# Redesigning a minibinder against a Streptosporangiaceae ATP-binding protein

The target is an ATP-binding protein from Streptosporangiaceae, possibly just one domain of it.

Target sequence: MHNITDRADVPLLIPRQRDQDPSADPSGPLLREHIDAMIDLHPGGLTWRRVYPGFLHQVPHARHFTRYLLADARCRDDAEQIVAELAANAVHHTASGRAHGTFIVEIVRTTATVTLAVYDCGWGGVPRFDGPSPTGAEHGRGLAIVAALADQAGYEGDDVIGHRVWAKIHTPRRTGL

Starting minibinder, 63 residues: DELLIKNIKTVVKALPMMDKEEQYEIAEKLVKLISSEDKAFKEKLEKEGIIVKDNKLIITNID

Predicted complex (target, then binder):
């Protein structure tokens, strides 16, 4: 349902500074190894990234980070839940939850939007936002919740280098308060 | 630039939730960013309690 083709959000999703090495093996480096900086602060916005060990008990820490960073945002509760679902998806369904696996939470805040993303270690198949299986599998519900809470959602990358799974909320601040 | 000042304040307010190594890394980035700005910007930021002096980030008030 939330089929996202918005190119305006893509130009700097993954800084390409790491691609200066033309000998890079596509089957070796993870998508997140293309991240140029963990924090990028400029007049147009703030991008903040944090690495977490791939355990479910780290999800509350990612939630607290999100909640704290967005303390003044109307979307804070939705953003926090989105991060929890994305992080849990990475831990449950990808190599992020395997030995030595990690996930990266990325929050991009501009004047008009908040984008929540998680970089995973791959090997979990294509992210699907269209809902859980009819059998009620716990793991299939998370991305459907993300799609329901976000204005836009999507992913990039592939199963070998990992995915960046993201959701965007338009945030007209204090509108409706 | 009011958005940049707001984002700097947000980052400064979040520093206590970071570990020490992350705090130092972020402070270094803030020093670099703020040092590259003009005098008027630095004066506005100083009124918010955020000062760069001698390549150090100094937080005097975060109200």
């Amino acid at each position: 349902m939330h089929n996202i083709t918005d190119r305006a959000d893509v130009p700097l999703l993954i800084p390409r500074q790491r691609d200066q090495d033309p000998s890079a093996d596509p089957s070796g480096p993870l998508l997140r190894e293309h991240i140029d900086a963990m924090i990028d602060l400029h007049p147009g916005g703030l991008t903040w990234r944090r690495v977490y060990p791939g355990f479910l008990h780290q999800v509350p820490h990612a939630r607290h980070f999100t909640r704290y960073l967005l303390a003044d945002a109307r979307c804070r509760d939705d953003a926090e839940q989105i991060v929890a679902e994305l992080a849990a998806n990475a831990v449950h369904h990808t190599a992020s939850g395997r030995a030595h696996g990690t996930f990266i939470v990325e929050i991009v805040r501009t004047t008009a939007t908040v984008t929540l993303a998680v970089y995973d270690c791959g090997w979990g198949g294509v992210p699907r936002f269209d809902g859980p299986s009819p059998t009620g599998a716990e793991h299939g519900r998370g991305l459907a919740i993300v799609a329901a809470l976000a204005d836009q959602a999507g992913y990039e990358g592939d199963d070998v280098i990992g995915h960046r799974v993201w959701a965007k909320i338009h945030t007209p601040r204090r509108t409706g308060l | 630039d009011e958005l940049l000042i707001k984002n700097i304040k947000t980052v400064v307010k979040a520093l206590p939730m970071m570990d020490k190594e992350e705090q130092y890394e972020i402070a270094e980035k803030l020093v670099k960013l703020i040092s590259s700005e003009d005098k008027a910007f630095k004066e506005k930021l100083e009124k918010e309690g955020i000062i760069v002096k001698d390549n150090k980030l100094i937080i005097t008030n975060i109200d």

The binder meets the target with two helices. On the first, Leu4, Asn7, Ile8 and Val11 lie along target strands carrying Ile39, Leu41, Leu46 and Trp48, while Ala14 and Met17 reach a target helix at Tyr68. On the second, Ile26, Lys29 and Leu33 rest against the same strands. Salt bridges join binder Lys6 to target Asp72 and binder Glu22 to target Arg50.

Every structure and outcome here is computed rather than measured, with each effect derived by comparing predicted interfaces. Each variant is built on the running best, initially the starting design, and compared with it. Replacements are always in the binder.

1. Arginine in place of Leu4, isoleucine in place of Val11 and leucine in place of Ile62 are together predicted to impair binding. Leu4 normally lies against target Leu41, His42 and Pro43, and Val11 against target Ile39, Leu46 and Trp48, while Ile62 has no lasting contact. The variant cannot be placed reliably. Added charge at position 4 or crowding at 11 could be responsible, but the effects cannot be separated.

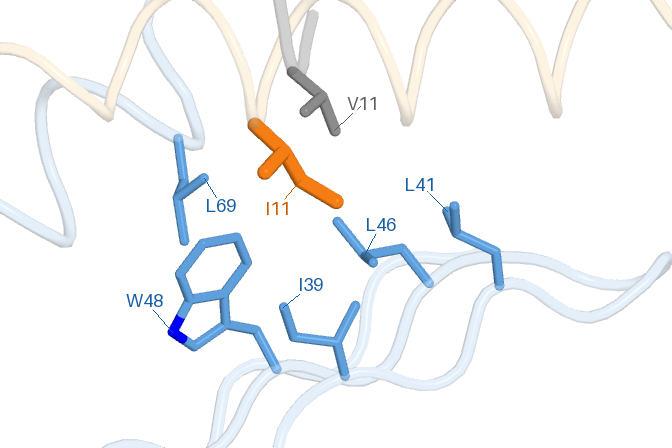
Isoleucine in place of Val11 near target Ile39, Leu46 and Trp48, with the old side chain gray, the new one orange and target residues blue. Here and below, any dashes link polar atoms that lie close in one sampled model; some don't hold up in repeat predictions, and the text doesn't count them.

2. In this binder, alanine in place of Leu4 reduces predicted binding. The model finds no dependable pose. Alanine's methyl group probably cannot cover the surface that leucine occupies on target Leu41, His42 and Pro43, which suggests that this position needs nonpolar bulk.

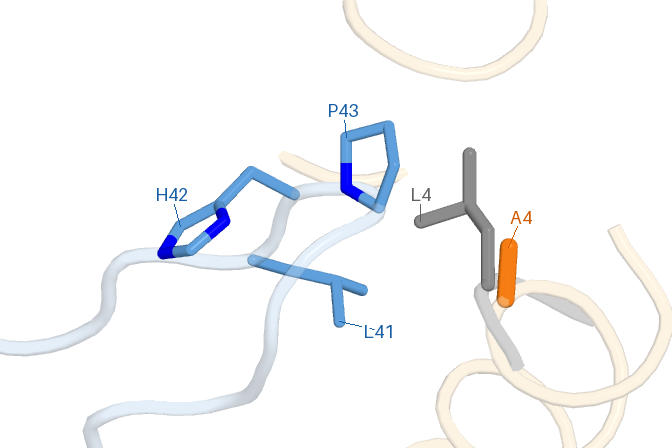
Alanine in place of Leu4, laid onto the earlier pose beside target Leu41, His42 and Pro43.

3. The variant with arginine in place of Lys6 and aspartate in place of Asn7 is predicted to bind about as well as the running best. Arg6 gives up the salt bridge to target Asp72 and leans on target Arg109, with the like charge of target Arg174 also nearby. Asp7, similar in shape to asparagine, stays against target Leu41 and Leu46. The binder shifts, gaining a hydrogen bond from Lys29 to the target's Ile39 backbone but losing contacts elsewhere. Neither replacement is kept.

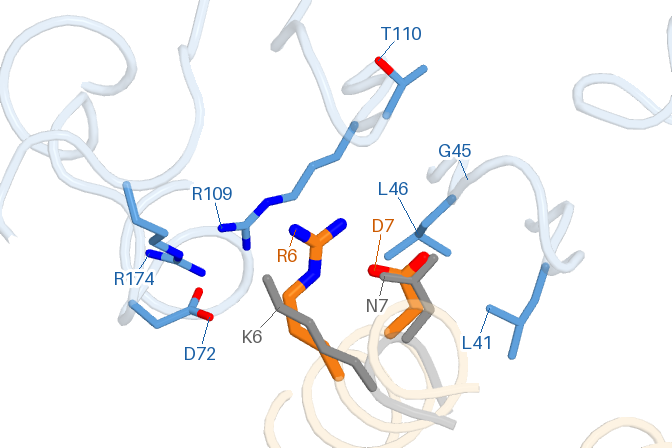
Arginine in place of Lys6 and aspartate in place of Asn7, near target Leu41, Leu46, Asp72 and Arg109.

4. Serine in place of Asn7 is expected to weaken binding. No trustworthy pose emerges. Asparagine and aspartate both reach target Leu41 and Leu46, so the shorter serine may leave a gap there.

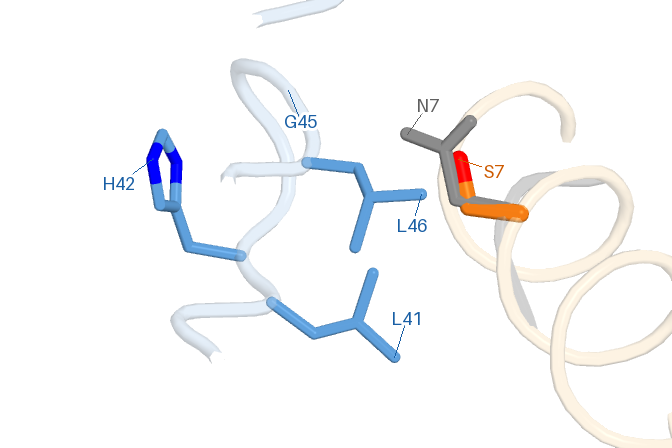
Serine in place of Asn7, laid onto the earlier pose beside target Leu41 and Leu46.

5. Histidine in place of both Leu3 and Leu33 reduces predicted binding. Leu3 sits against target Gly44 and Thr111, and Leu33 against target Leu41. With polar rings at both sites, the binder's position becomes uncertain. Lost hydrophobic contact is a plausible cause, though either replacement could account for it.

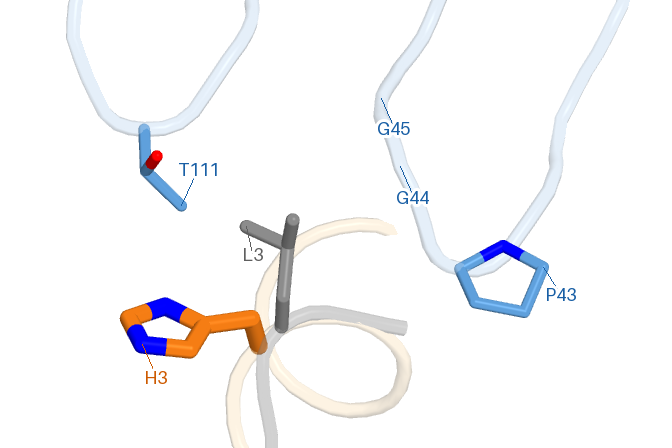
Histidine in place of Leu3, laid onto the earlier pose beside target Gly44 and Thr111.

6. The variant with glutamate in place of Asp1, leucine in place of Lys29 and alanine in place of Leu33 is a weaker predicted binder than the running best. It has no reliable pose. Asp1 makes no stable contact, so suspicion falls on the other two replacements, which alter the side chain lying on target Ile39 and shorten the one covering target Leu41.

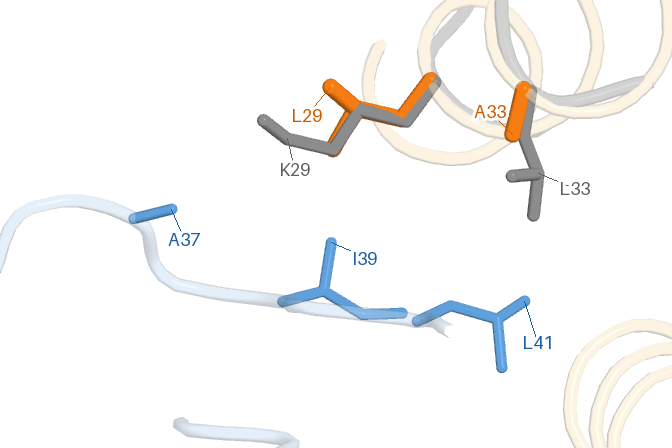
Leucine in place of Lys29 and alanine in place of Leu33, laid onto the earlier pose near target Ile39 and Leu41.

7. Combining arginine in place of Leu4, serine in place of Asn7 and isoleucine in place of Val11 is predicted to impair binding. All three positions face the target's strands around Leu41 and Leu46, and the model cannot settle on a placement. Ser7 is already unfavorable alone, so this says little about its companions, except that they do not rescue it.

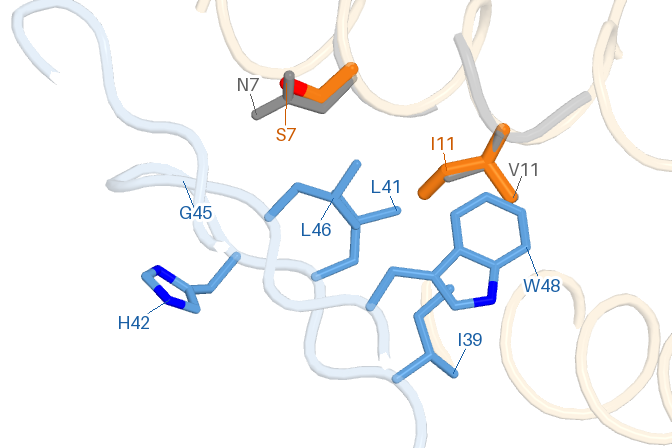
Isoleucine in place of Val11 and serine in place of Asn7, laid onto the earlier pose near target Leu41, Leu46 and Trp48.

8. In this binder, asparagine in place of Thr10 boosts predicted binding. Threonine only grazes target Leu69, whereas asparagine rests against it and hydrogen-bonds to both its backbone and target Asp72. The amide's extra reach probably explains the gain. As the binder shifts, Asn7 gains a hydrogen bond to target Arg109, and Lys6 moves away from that like charge, still touching target Asp72 but without the salt bridge. This variant becomes the running best.

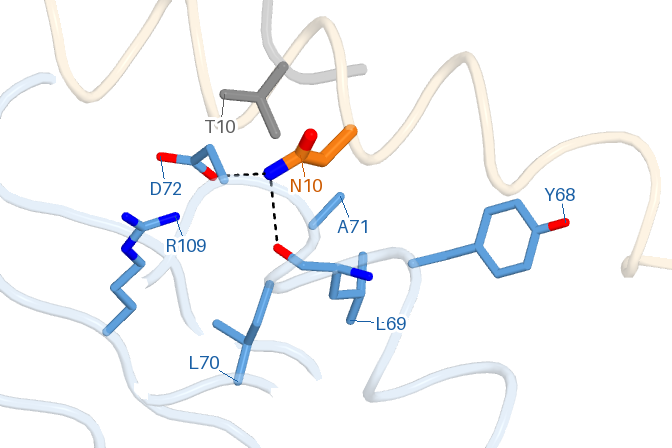
Asparagine in place of Thr10, near target Leu69, Asp72 and Arg109.

9. The variant with serine in place of Asn7 and histidine in place of Asn10 is a far weaker predicted binder than the running best. It removes the amides that hydrogen-bond to target Arg109, Leu69 and Asp72, and no credible pose remains. Histidine may be unable to copy asparagine's geometry, but with Ser7 present its share of the loss is unknown.

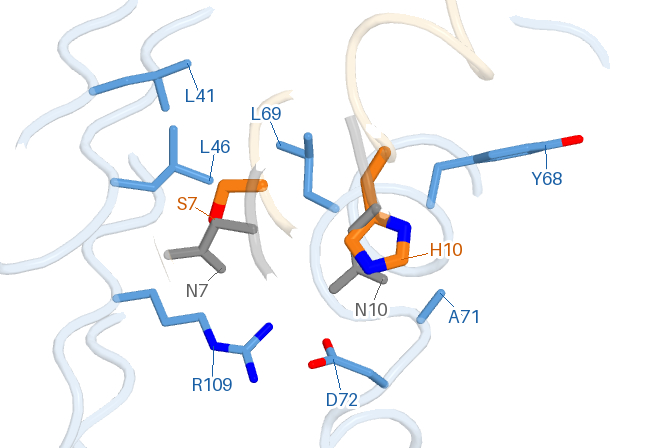
Histidine in place of Asn10 and serine in place of Asn7, near target Leu46, Leu69, Asp72 and Arg109.

10. Serine in place of Ala14 is expected to impair binding. Alanine nestles against target Phe65 and Tyr68. In the shifted pose, serine merely brushes Tyr68. A hydroxyl gives up favorable contact with water when buried, and this aromatic patch probably offers little in return.

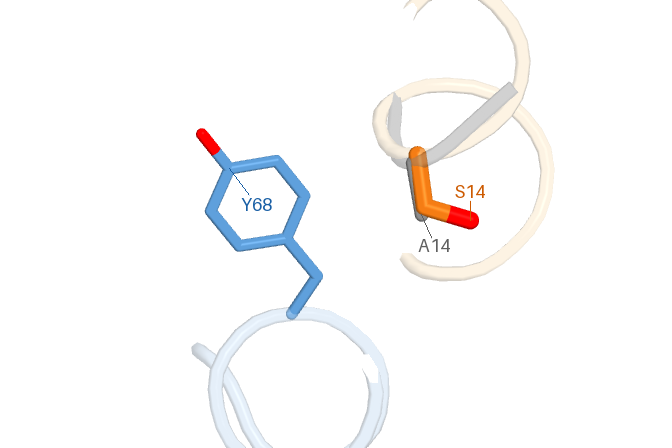
Serine in place of Ala14 beside target Tyr68, with the old binder laid onto the new pose.

11. Glutamate in place of Ala14 reduces predicted binding. The variant cannot be positioned with confidence. Burying a carboxylate against target Phe65 and Tyr68 should be costly, so both this result and serine's point to a preference for a nonpolar side chain.

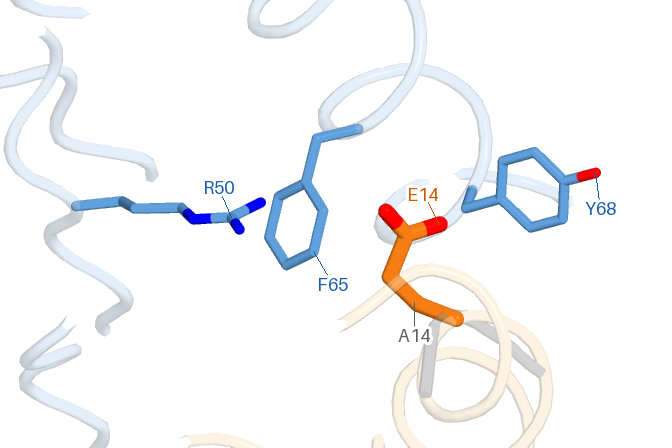
Glutamate in place of Ala14, laid onto the earlier pose near target Arg50, Phe65 and Tyr68.

12. The variant with lysine in place of Pro16 is much like the running best in predicted binding. Proline has no consistent contact, while lysine reaches target Tyr68. A flexible side chain touching the rim of an interface may add little, and the replacement is not kept.

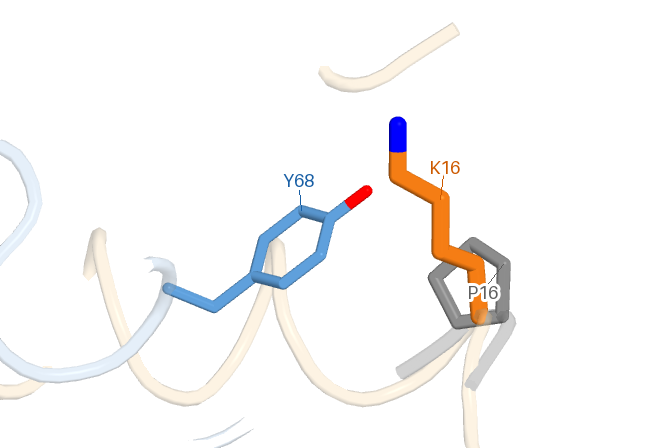
Lysine in place of Pro16, beside target Tyr68.

13. Isoleucine in place of Leu4, with glutamine in place of Glu22, hardly moves predicted binding. Ile4 loses target Leu41 but holds target His42 and Pro43, apparently retaining enough nonpolar bulk. Gln22 turns the salt bridge with target Arg50 into a hydrogen bond, suggesting that the charge is dispensable. The running best is unchanged.

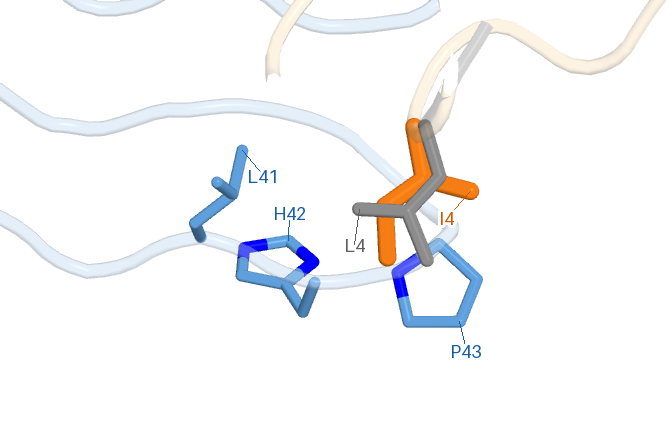
Isoleucine in place of Leu4 near target Leu41, His42 and Pro43, with the old binder laid onto the new pose.

14. In this binder, glutamine in place of Glu21 and tyrosine in place of Glu25 greatly boost predicted binding. Glu21 has no regular partner, and Glu25 sits near the like charge of target Asp36. Now Gln21 meets target Leu31, and Tyr25 lies against target Arg32 and Ile35. Relieving repulsion while covering more of this target helix likely outweighs the new proximity of binder Lys32 to target Arg32. The credit belongs to the pair, and both are carried forward.

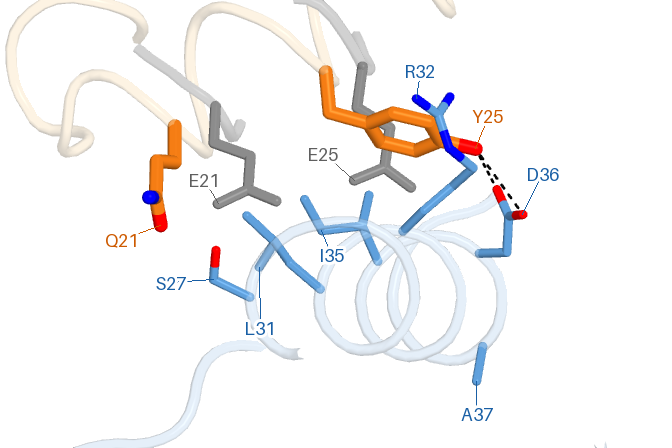
Glutamine in place of Glu21 and tyrosine in place of Glu25, near target Leu31, Arg32, Ile35 and Asp36.

15. The variant with histidine in place of Lys29 and methionine in place of Leu30 is a weaker predicted binder than the running best. Lys29 by now forms a salt bridge with target Asp36, whereas His29 only rests on target Ile39. Met30 meets target Leu41 more fully than leucine does, but the binder shifts. Gln21 leaves target Leu31, and both Tyr25 and the salt-bridging Glu28 lose target Arg32. These losses probably outweigh the added packing.

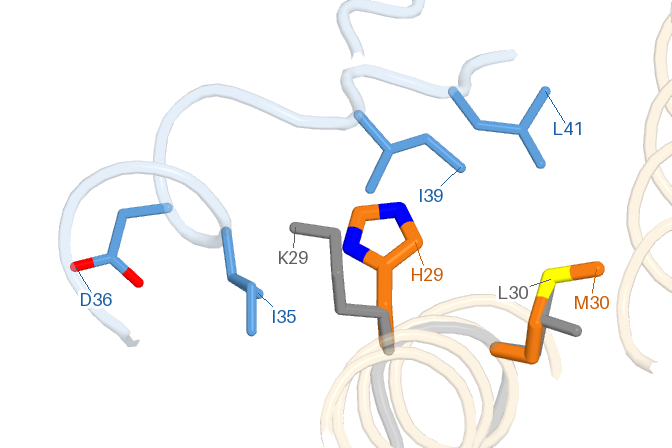
Histidine in place of Lys29 and methionine in place of Leu30, near target Asp36, Ile39 and Leu41.

16. Isoleucine in place of Met17, with leucine in place of Gln21, is predicted to impair binding. Methionine spans target His64, Phe65 and Tyr68, but the shorter isoleucine misses His64. Leu21 loses glutamine's contact with target Leu31 and just skims target Ile35. Either loss could explain the result.

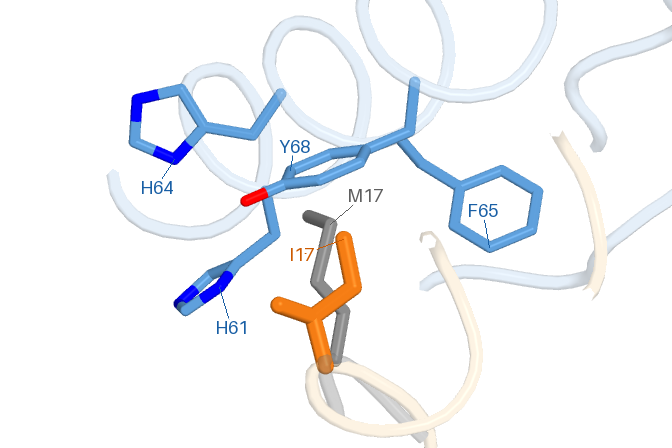
Isoleucine in place of Met17, near target His64, Phe65 and Tyr68.

17. Valine in place of Ala14, phenylalanine in place of Met18 and serine in place of Glu22 together boost predicted binding. Ala14 at this stage touches only target Phe65, while valine also reaches target Trp48, Tyr68 and Leu69. Phe18 keeps methionine's contacts with target Trp48 and Phe65 and adds target Arg50, whose salt bridge disappears with Ser22. In the shifted pose, Tyr25 and Lys29 hydrogen-bond to the target backbone at Gly28 and Ile39, respectively, while Asn7 loses its bond to target Arg109. Fuller packing of the aromatic patch is a likely explanation, though no replacement is isolated. All three are kept.

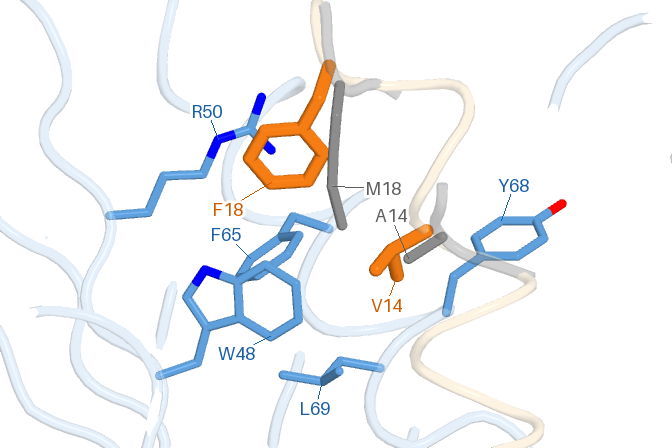
Valine in place of Ala14 and phenylalanine in place of Met18 near target Trp48, Arg50, Phe65 and Tyr68, with the old binder laid onto the new pose.

18. The variant with phenylalanine in place of Met17 is about equal to the running best in predicted binding. Like methionine, it lies against target His64, Phe65 and Tyr68 and keeps a backbone hydrogen bond with target Arg50. A shift brings Phe18 to target Met38 but breaks the hydrogen bond from Lys29 to target Ile39. The ring seems to offer no net advantage, so methionine stays.

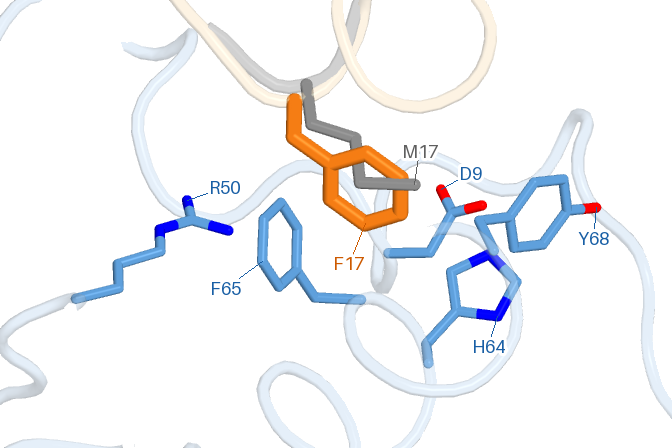
Phenylalanine in place of Met17 near target His64, Phe65 and Tyr68, with the old binder laid onto the new pose.

The best design overall is variant 17, which carries Asn10, Val14, Phe18, Gln21, Ser22 and Tyr25. Its interface is modelled with confidence, and it is predicted to bind far better than the starting design.

Final sequence: DELLIKNIKNVVKVLPMFDKQSQYYIAEKLVKLISSEDKAFKEKLEKEGIIVKDNKLIITNID

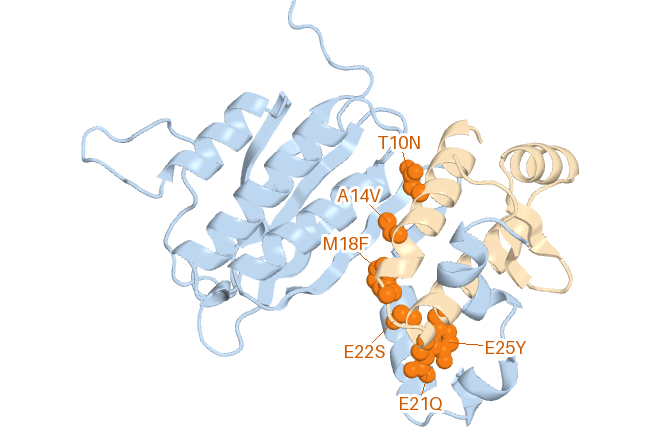
The final complex, with the target pale blue, the binder pale orange and side chains that differ from the start shown as orange spheres.

The predictions favor a binder that fills the target's patch of Trp48, Phe65 and Tyr68 with nonpolar side chains: valine at 14, phenylalanine at 18, and methionine or phenylalanine at 17. Beside it, they favor asparagine at 10, bonding to target Leu69 and Asp72. Along the target helix from Gly28 to Asp36, they favor Gln21 together with Tyr25, and the retention of Lys29. Against the target's strands, they favor leucine or isoleucine at 4 and an asparagine-sized residue at 7. Leu3, Val11 and Leu33 also appear worth keeping, though they change only in combinations.

The predictions argue against serine or glutamate at 14, shrinking positions 4 or 7, and, less certainly, an acid at 25 facing target Asp36. The starting salt bridges from positions 6 and 22 appear expendable.